# Designing a nanobody against a YlxR domain-containing protein

The nanobody covers a mostly helical patch of its target, a YlxR domain-containing protein from Bacillota. Leucines lie there among lysines and acidic residues, beside a strand bearing threonine and methionine. All structures and binding outcomes here are computed from modelled complexes, not measured.

Target sequence: MKTKKVPMRMCLSCRTMKPKKDLIRIVLSQDNKVLMDLTGKKNGRGAYICDDLECFLKAKKSRNIERTFSVVNDDIIYNDLEEYINRKR

Starting nanobody: QVQLQESGGGLVQPGGSLRLSCAASGFTFSDSFLSWVRQAPGEGREWVSVIDDDGDMKYYVDSVKGRFTIARDNVKNTLYLLMDSLKSDDTAVYYCAKRSVINIYGIKDYWGQGTQVTVSS

A model of the two together, with the target as the first chain:
């Protein structure tokens, strides 16, 4: 039996540690725009959120993405996250 | 102890309506986000809708948008799901769900026994 260890990251919303592959990476670009990074290859400081509706809703209500990156309101990231999380549903 | 008890399910015809209720106790209801989750026969559990702690923000999966309405009464500690325009694909056991973070590795989901919704032609 082979077991592959995966990196763990904390979700901004629920504050629990999960495999990085189960989370959505969000990055602050050089242009001070907050973007989803589905490949993990975008340059910039990263943060992570669960791929589920509750953690998304908590993020939107608390504006934890803006606080994490010290940016002014950016509704684009919340719209992009909502669309992505709903893709399987 | 967290307790959730769903009710209001039943047998309805396509196009019909139902109102599900979830009586909650054992936690501060008004501080909690709550969800409806459903499980069709032979399927995994599917999140249907989420509501924030004061009811200002509500989210639905695309398959139920425009047909289902989530609501809460923080005085009665009760969560609701108003289901209109029901389809056979909505047939499932419906659960009220609450998530608690225990520690940095521990999440515990609470739900009740569920209530059966059957939509038959």
């Amino acid at each position: 039996m082979k077991t592959k260890k995966v990196p763990m990251r904390m979700c901004l919303s629920c504050r629990t540690m999960k495999p990085k592959k189960d989370l959505i990476r969000i990055v602050l670009s050089q242009d001070n725009k907050v973007l989803m990074d589905l490949t993990g290859k975008k340059n910039g400081r990263g943060a992570y959120i669960c791929d589920d509706l509750e953690c998304f809703l908590k993020a939107k209500k608390s504006r934890n993405i803006e606080r994490t990156f010290s940016v002014v309101n950016d509704d684009i990231i919340y719209n992009d996250l909502e669309e992505y999380i709903n893709r399987k549903r | 102890q967290v307790q959730l008890q769903e009710s209001g399910g039943g047998l309805v015809q396509p196009g019909g309506s139902l109102r599900l209720s979830c009586a909650a106790s054992g936690f501060t209801f008004s501080d909690s986000f709550l969800s409806w989750v459903r499980q069709a026969p032979g399927e995994g559990r599917e999140w249907v809708s989420v509501i924030d702690d004061d009811g200002d923000m509500k989210y639905y999966v695309d398959s139920v948008k425009g047909r289902f309405t989530i609501a809460r009464d923080n005085v009665k500690n009760t969560l609701y799901l108003l289901m209109d325009s029901l389809k056979s694909d909505d047939t499932a056991v419906y659960y009220c769900a609450k998530r608690s973070v225990i520690n940095i590795y521990g999440i515990k989901d609470y739900w009740g026994q569920g209530t059966q919704v059957t939509v038959s032609s």

Numbering runs sequentially along each chain, not by an antibody scheme. CDR1, CDR2 and CDR3 are the binder's variable loops. Each variant is made from the current lead, initially the starting nanobody.

## 1. Valine 50 to proline

Binder Val50, in CDR2, rests against target Leu53, Glu54 and Leu57. What does proline here do to predicted affinity?

Prediction: Reduces it sharply. No reliable bound arrangement emerges. Proline restricts the backbone and lacks an amide hydrogen, so it may distort this part of the binding face. The current lead stays.

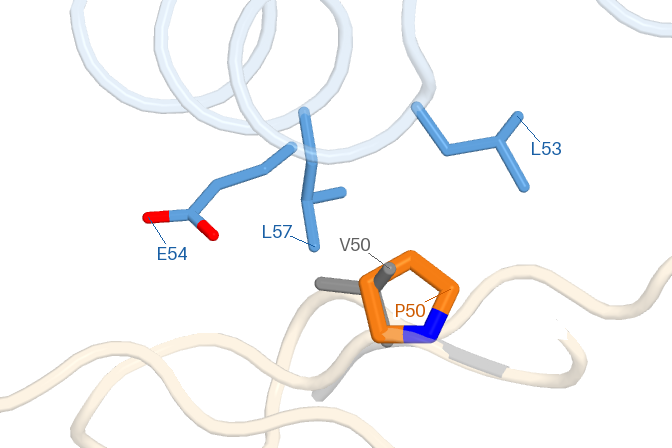
Valine 50 to proline, overlaid on the earlier pose, with the old side chain gray, the new one orange and target Leu53, Glu54 and Leu57 blue. The close-ups each come from a single predicted structure, whose polar contacts are dashed; the text goes by what most predictions agree on, which may be fewer bonds.

## 2. Methionine 57 to glutamate and tyrosine 105 to methionine

Binder Met57 (CDR2) touches target Leu57, Lys60 and Lys61, while binder Tyr105 (CDR3) touches target Met8 and Met17. Would you estimate that these replacements strengthen, weaken or preserve binding?

Prediction: They weaken it, by this estimate, and the binder's placement becomes uncertain. Lost nonpolar packing may outweigh any attraction between glutamate and the lysines, but either replacement could be responsible. Neither is kept.

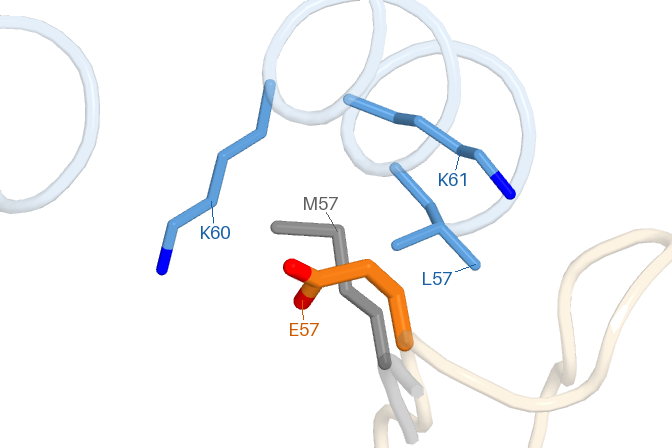
Methionine 57 to glutamate, with target Leu57, Lys60 and Lys61.

## 3. Isoleucine 107 to serine

Binder Ile107, in CDR3, lies against target Cys14 and Thr16. What happens to modelled binding in the serine variant?

Prediction: It likely stays put. Serine makes no lasting target contact, and binder Arg99 stops packing against target Glu54, suggesting that these contacts contribute little. Isoleucine is retained.

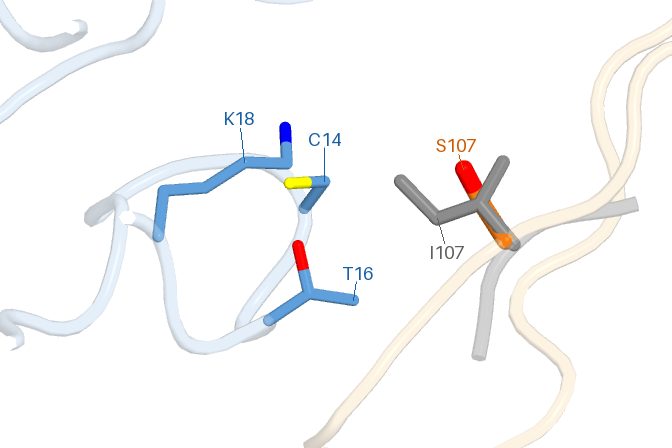
Isoleucine 107 to serine, with target Cys14, Thr16 and Lys18.

## 4. Phenylalanine 33 to asparagine

Binder Phe33, in CDR1, sits against target Glu54, Leu57 and Lys58. What does asparagine do to predicted affinity?

Prediction: Reduces it greatly, leaving no dependable model of the complex. A small polar amide probably cannot replace the ring's coverage of the leucine and the carbon stems of its charged neighbours. Phenylalanine stays.

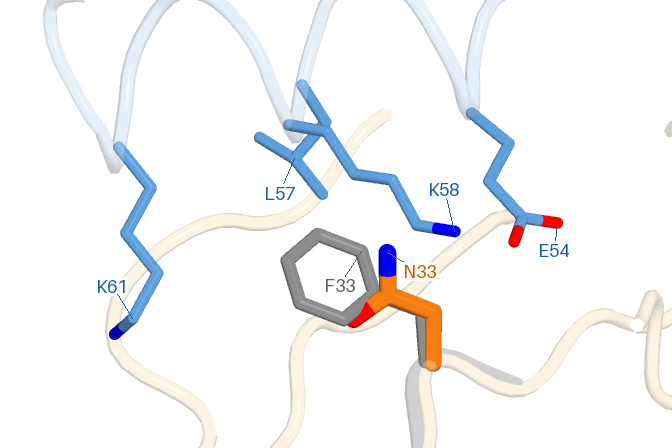
Phenylalanine 33 to asparagine, overlaid on the earlier pose, with target Glu54, Leu57, Lys58 and Lys61.

## 5. Asparagine 103 to serine

Binder Asn103, in CDR3, only grazes target Thr16. By your best estimate, does serine strengthen, weaken or preserve binding?

Prediction: Preserves it, by this estimate. Serine brushes the same threonine, so exchanging small polar residues at this edge seems to matter little. The current lead is unchanged.

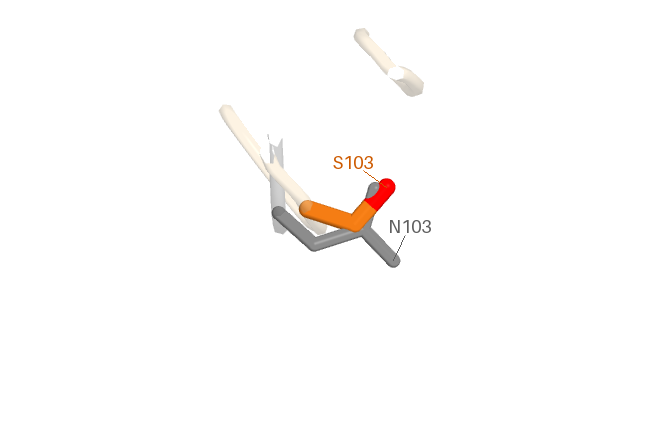
Asparagine 103 to serine, with no target residue near enough to draw.

## 6. Isoleucine 104 to leucine

Binder Ile104, in CDR3, packs against target Met17, and their backbones share a hydrogen bond. What happens to computed binding with leucine?

Prediction: It likely holds steady. Both interactions persist, plausibly because leucine is similarly nonpolar and the hydrogen bond does not involve the side chain. Leucine is not carried forward.

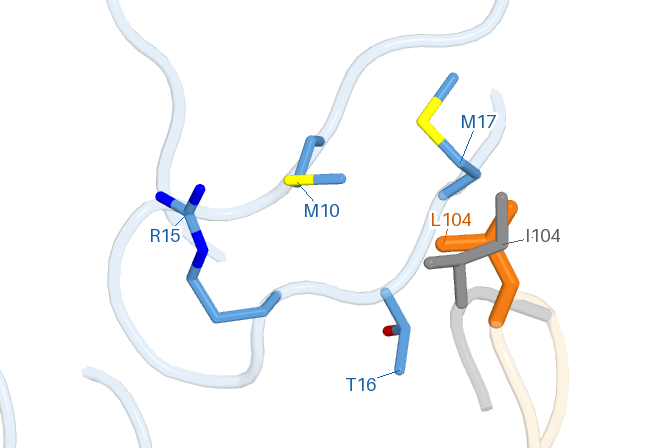
Isoleucine 104 to leucine, with target Met10, Arg15, Thr16 and Met17.

## 7. Glycine 106 to arginine

Binder Gly106, in CDR3, makes only glancing contact with target Thr16. What does arginine do to predicted affinity?

Prediction: Raises it. Arginine has no consistent partner on the target, so the contacts do not explain the gain. Replacing flexible glycine might steady the loop. This variant becomes the current lead.

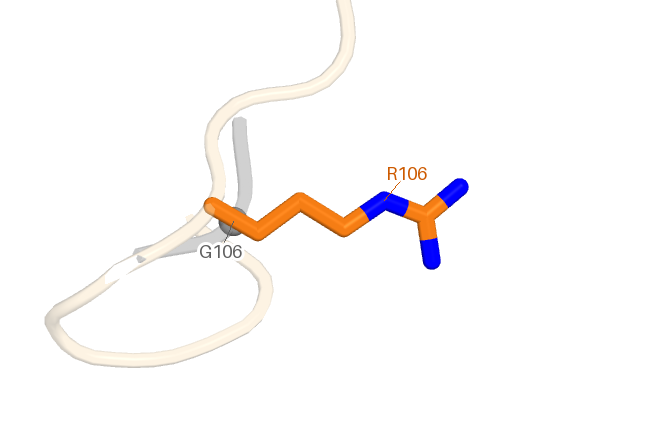
Glycine 106 to arginine, with no target residue near enough to draw.

## 8. Arginine 99 to lysine

Binder Arg99, in CDR3, forms a salt bridge with target Asp52 and leans on target Glu54. Would you expect lysine to strengthen, weaken or preserve binding?

Prediction: Weakens it, by this estimate. Lysine keeps both contacts, and binder Asp62 gains a hydrogen bond to target Asn86. However, the new lysine lies near positively charged target Lys18. That repulsion, or the loss of arginine's broader hydrogen-bonding group, may account for the decline. Arginine stays.

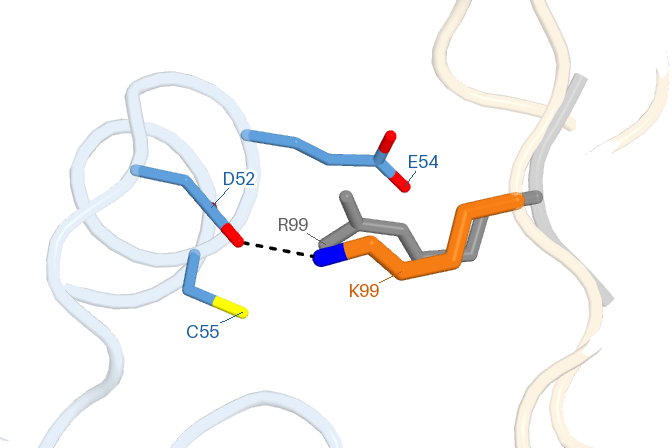
Arginine 99 to lysine, with target Asp52, Glu54 and Cys55.

## 9. Aspartate 52 to leucine

The binder's own Asp52, in CDR2, lies against target Lys61 and forms a salt bridge with it. What happens to modelled binding in the leucine variant?

Prediction: It likely falls steeply. The binder cannot be placed with confidence. Leucine cannot pair with a charge, so it probably disrupts the acidic cluster that binder Asp52, Asp53 and Asp54 form around that lysine. The replacement is dropped.

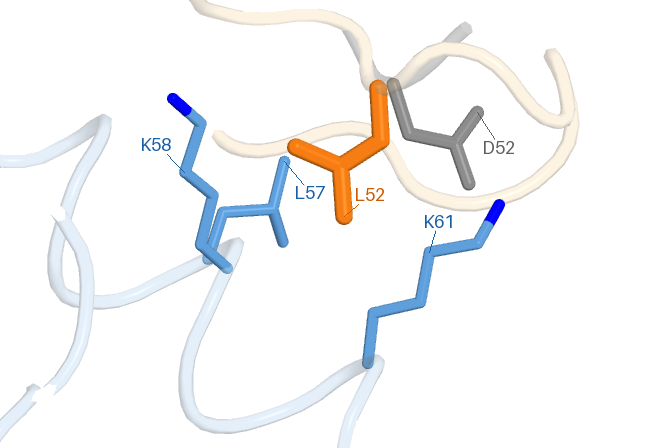
Aspartate 52 to leucine, overlaid on the earlier pose, with target Leu57, Lys58 and Lys61.

## 10. Arginine 99 to aspartate

Binder Arg99 still pairs with target Asp52 and touches target Glu54. What does aspartate here do to predicted affinity?

Prediction: Reduces it severely, with no well-defined complex. The shorter, negative side chain cannot make that salt bridge and probably repels both acidic target residues. The current lead stands.

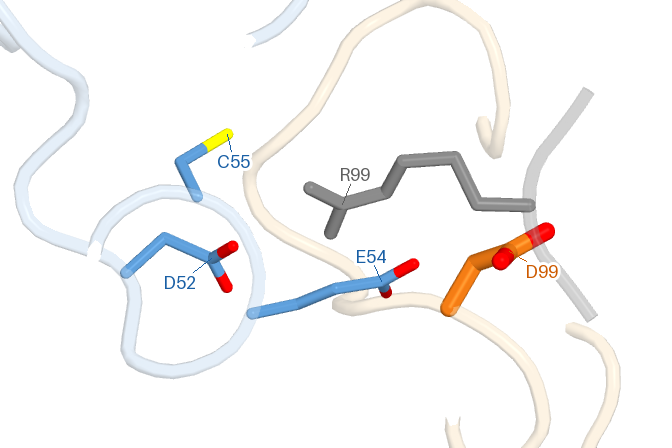
Arginine 99 to aspartate, with target Asp52, Glu54 and Cys55.

## 11. Aspartate 52 to proline

Binder Asp52 pairs with target Lys61. Would you estimate that proline strengthens, weakens or preserves binding?

Prediction: Weakens it greatly, by this estimate, and no trustworthy placement emerges. Proline may bend CDR2, but leucine fares similarly, so the missing carboxylate is the simplest shared explanation. Aspartate stays.

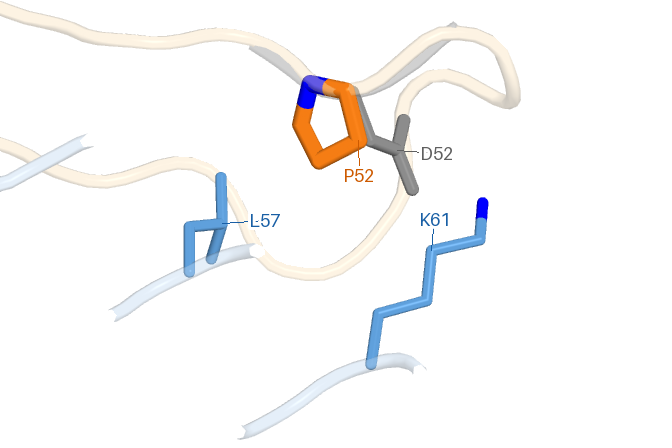
Aspartate 52 to proline, overlaid on the earlier pose, with target Leu57 and Lys61.

## 12. Valine 50 to isoleucine and isoleucine 104 to arginine

Binder Val50 touches target Leu53, Glu54 and Leu57. In the current lead, binder Ile104 touches target Met10 and keeps its backbone hydrogen bond to target Met17. What happens to computed binding with both replacements?

Prediction: It likely goes up. Binder Ile50 keeps valine's partners, while Arg104 keeps the backbone bond but leaves target Met10. Elsewhere, binder framework residue Trp47 gains contact with target Arg89, binder Tyr59 loses target Phe56, and binder Ile107 loses target Cys14.

Isoleucine may fill the space against the helix more fully, though its effect cannot be separated from arginine's. Both replacements enter the current lead.

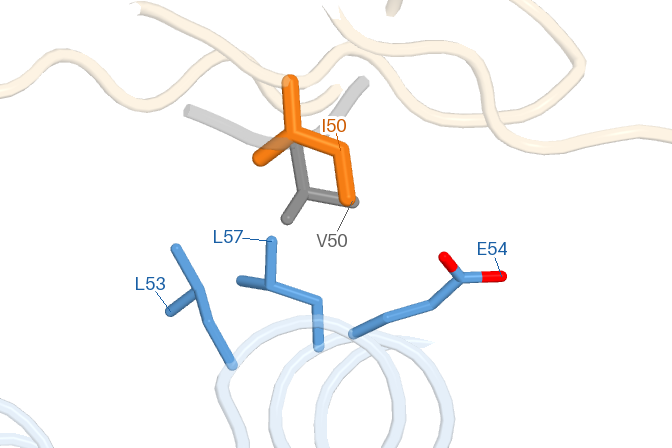
Valine 50 to isoleucine, with target Leu53, Glu54 and Leu57.

## 13. Phenylalanine 33 to isoleucine and aspartate 56 to asparagine

Binder Phe33 covers target Glu54, Leu57 and Lys58, while binder Asp56 (CDR2) just brushes target Lys61. What do these replacements do to predicted affinity?

Prediction: They reduce it. Isoleucine reaches the same residues as the ring, asparagine has no stable target contact, and binder Asp62 now touches target Arg89. A flat ring may fit better, or the lost negative charge may matter; this variant cannot distinguish the two. Neither replacement is kept.

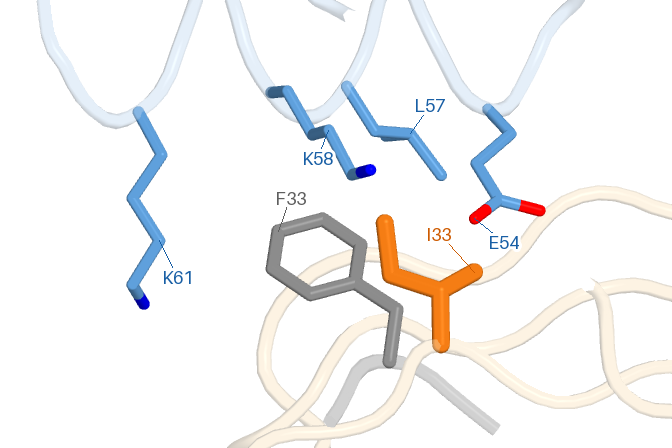
Phenylalanine 33 to isoleucine, with target Glu54, Leu57, Lys58 and Lys61.

## 14. Tyrosine 59 to arginine

Binder Tyr59, in CDR2, now lies against target Leu53, Leu57, Glu82 and Asn86, hydrogen bonding to the glutamate and asparagine. Would you expect arginine to strengthen, weaken or preserve binding?

Prediction: Strengthens it, by this estimate. Arginine still touches the leucines and forms a salt bridge with target Glu82. That pairing seems to outweigh the nearby positive charge of target Lys60, the lost contact with target Asn86, and binder Ile50 parting from target Leu53. This variant becomes the current lead.

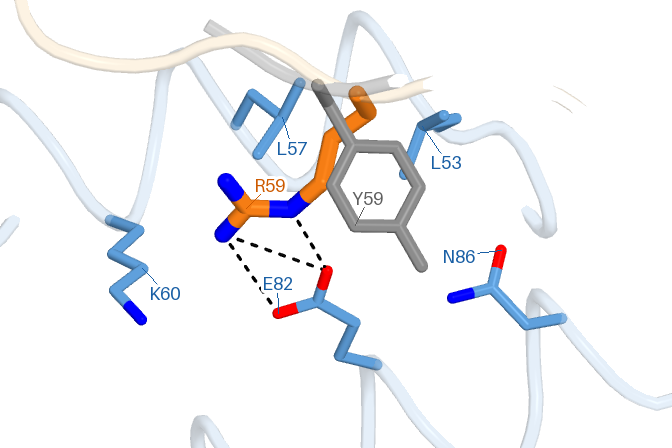
Tyrosine 59 to arginine, with target Leu53, Leu57, Lys60, Glu82 and Asn86.

## 15. Isoleucine 50 to tyrosine and arginine 99 to lysine

Binder Ile50 rests on target Glu54 and Leu57, and binder Arg99 engages target Asp52 and Glu54. What happens to modelled binding in this variant?

Prediction: It likely drops a long way, and the bound arrangement is uncertain. Lysine alone was unfavorable in an earlier lead; the larger decline here suggests that tyrosine adds crowding against the helix. Both are discarded.

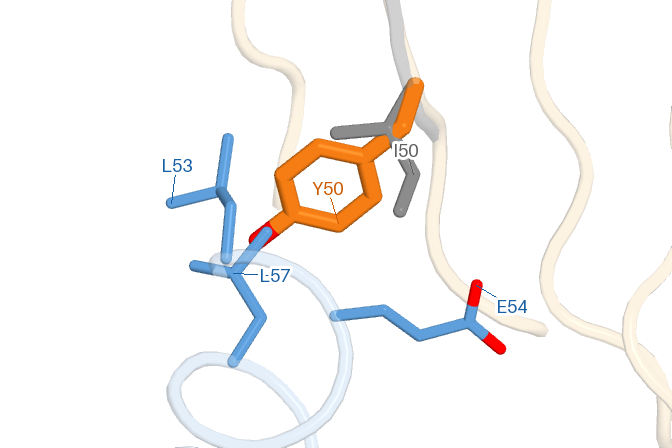
Isoleucine 50 to tyrosine, overlaid on the earlier pose, with target Leu53, Glu54 and Leu57.

## 16. Arginine 99 to histidine

Binder Arg99 bridges to target Asp52 while resting on target Glu54. What does histidine do to predicted affinity?

Prediction: Reduces it sharply, with no convincing placement on the target. Histidine is shorter and mostly uncharged at neutral pH, so it probably cannot sustain the salt bridge. Arginine stays.

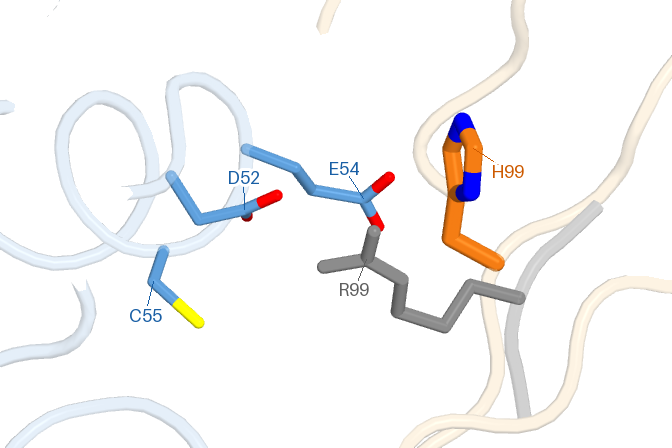
Arginine 99 to histidine, overlaid on the earlier pose, with target Asp52, Glu54 and Cys55.

## 17. Isoleucine 50 to tyrosine and aspartate 54 to leucine

Binder Ile50 touches target Glu54 and Leu57, and binder Asp54 (CDR2) forms a salt bridge with target Lys61. By your estimate, does this pair strengthen, weaken or preserve binding?

Prediction: Weakens it greatly, by this estimate. The complex cannot be modelled reliably. Crowding by tyrosine and the loss of a salt bridge are both plausible, but neither replacement is tested alone. The current lead stands.

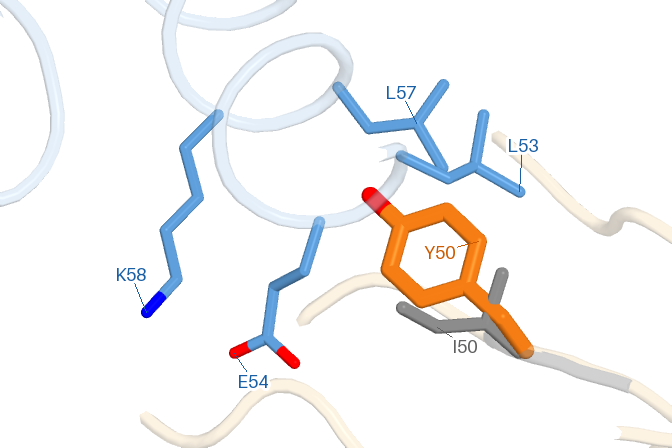
Isoleucine 50 to tyrosine, overlaid on the earlier pose, with target Leu53, Glu54, Leu57 and Lys58.

## What the predictions favor

The best design is variant 14, which carries valine 50 to isoleucine, tyrosine 59 to arginine, isoleucine 104 to arginine and glycine 106 to arginine. Its predicted binding is far better than the starting nanobody's, and its interface is modelled with confidence.

Final sequence: QVQLQESGGGLVQPGGSLRLSCAASGFTFSDSFLSWVRQAPGEGREWVSIIDDDGDMKRYVDSVKGRFTIARDNVKNTLYLLMDSLKSDDTAVYYCAKRSVINRYRIKDYWGQGTQVTVSS

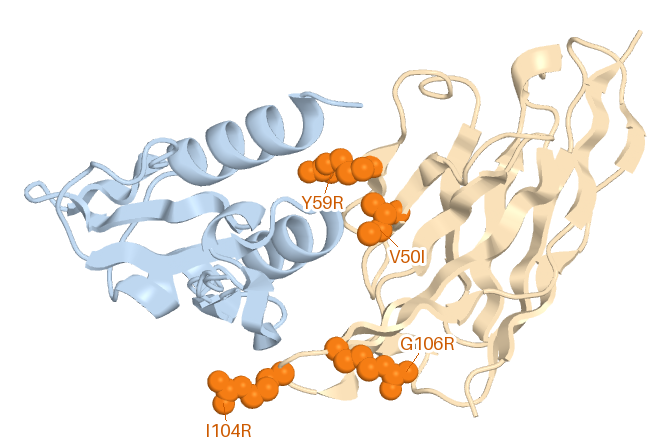
The final complex, with the target pale blue, the binder pale orange and side chains that differ from the start as orange spheres.

The predictions favor nonpolar packing around target Leu57, supplied by binder Phe33, Ile50 and Met57. An aromatic ring appears to suit position 33, and a compact branched side chain position 50, although much of this evidence comes from paired replacements.

Around that centre, they favor complementary charges: binder Asp52, Asp53 and Asp54 facing target Lys61, binder Arg59 reaching target Glu82, and binder Arg99 pairing with target Asp52.

Along the target strand there is more freedom. Binder position 104 keeps its backbone bond to target Met17 with every side chain tried, positions 103 and 107 tolerate serine, and arginine is favored at 106 without a steady contact.

The predictions argue against proline at binder position 50, and probably bulky tyrosine there too. They also disfavor a small polar residue at 33, removing the acid at 52, and exchanging arginine at 99, even for lysine.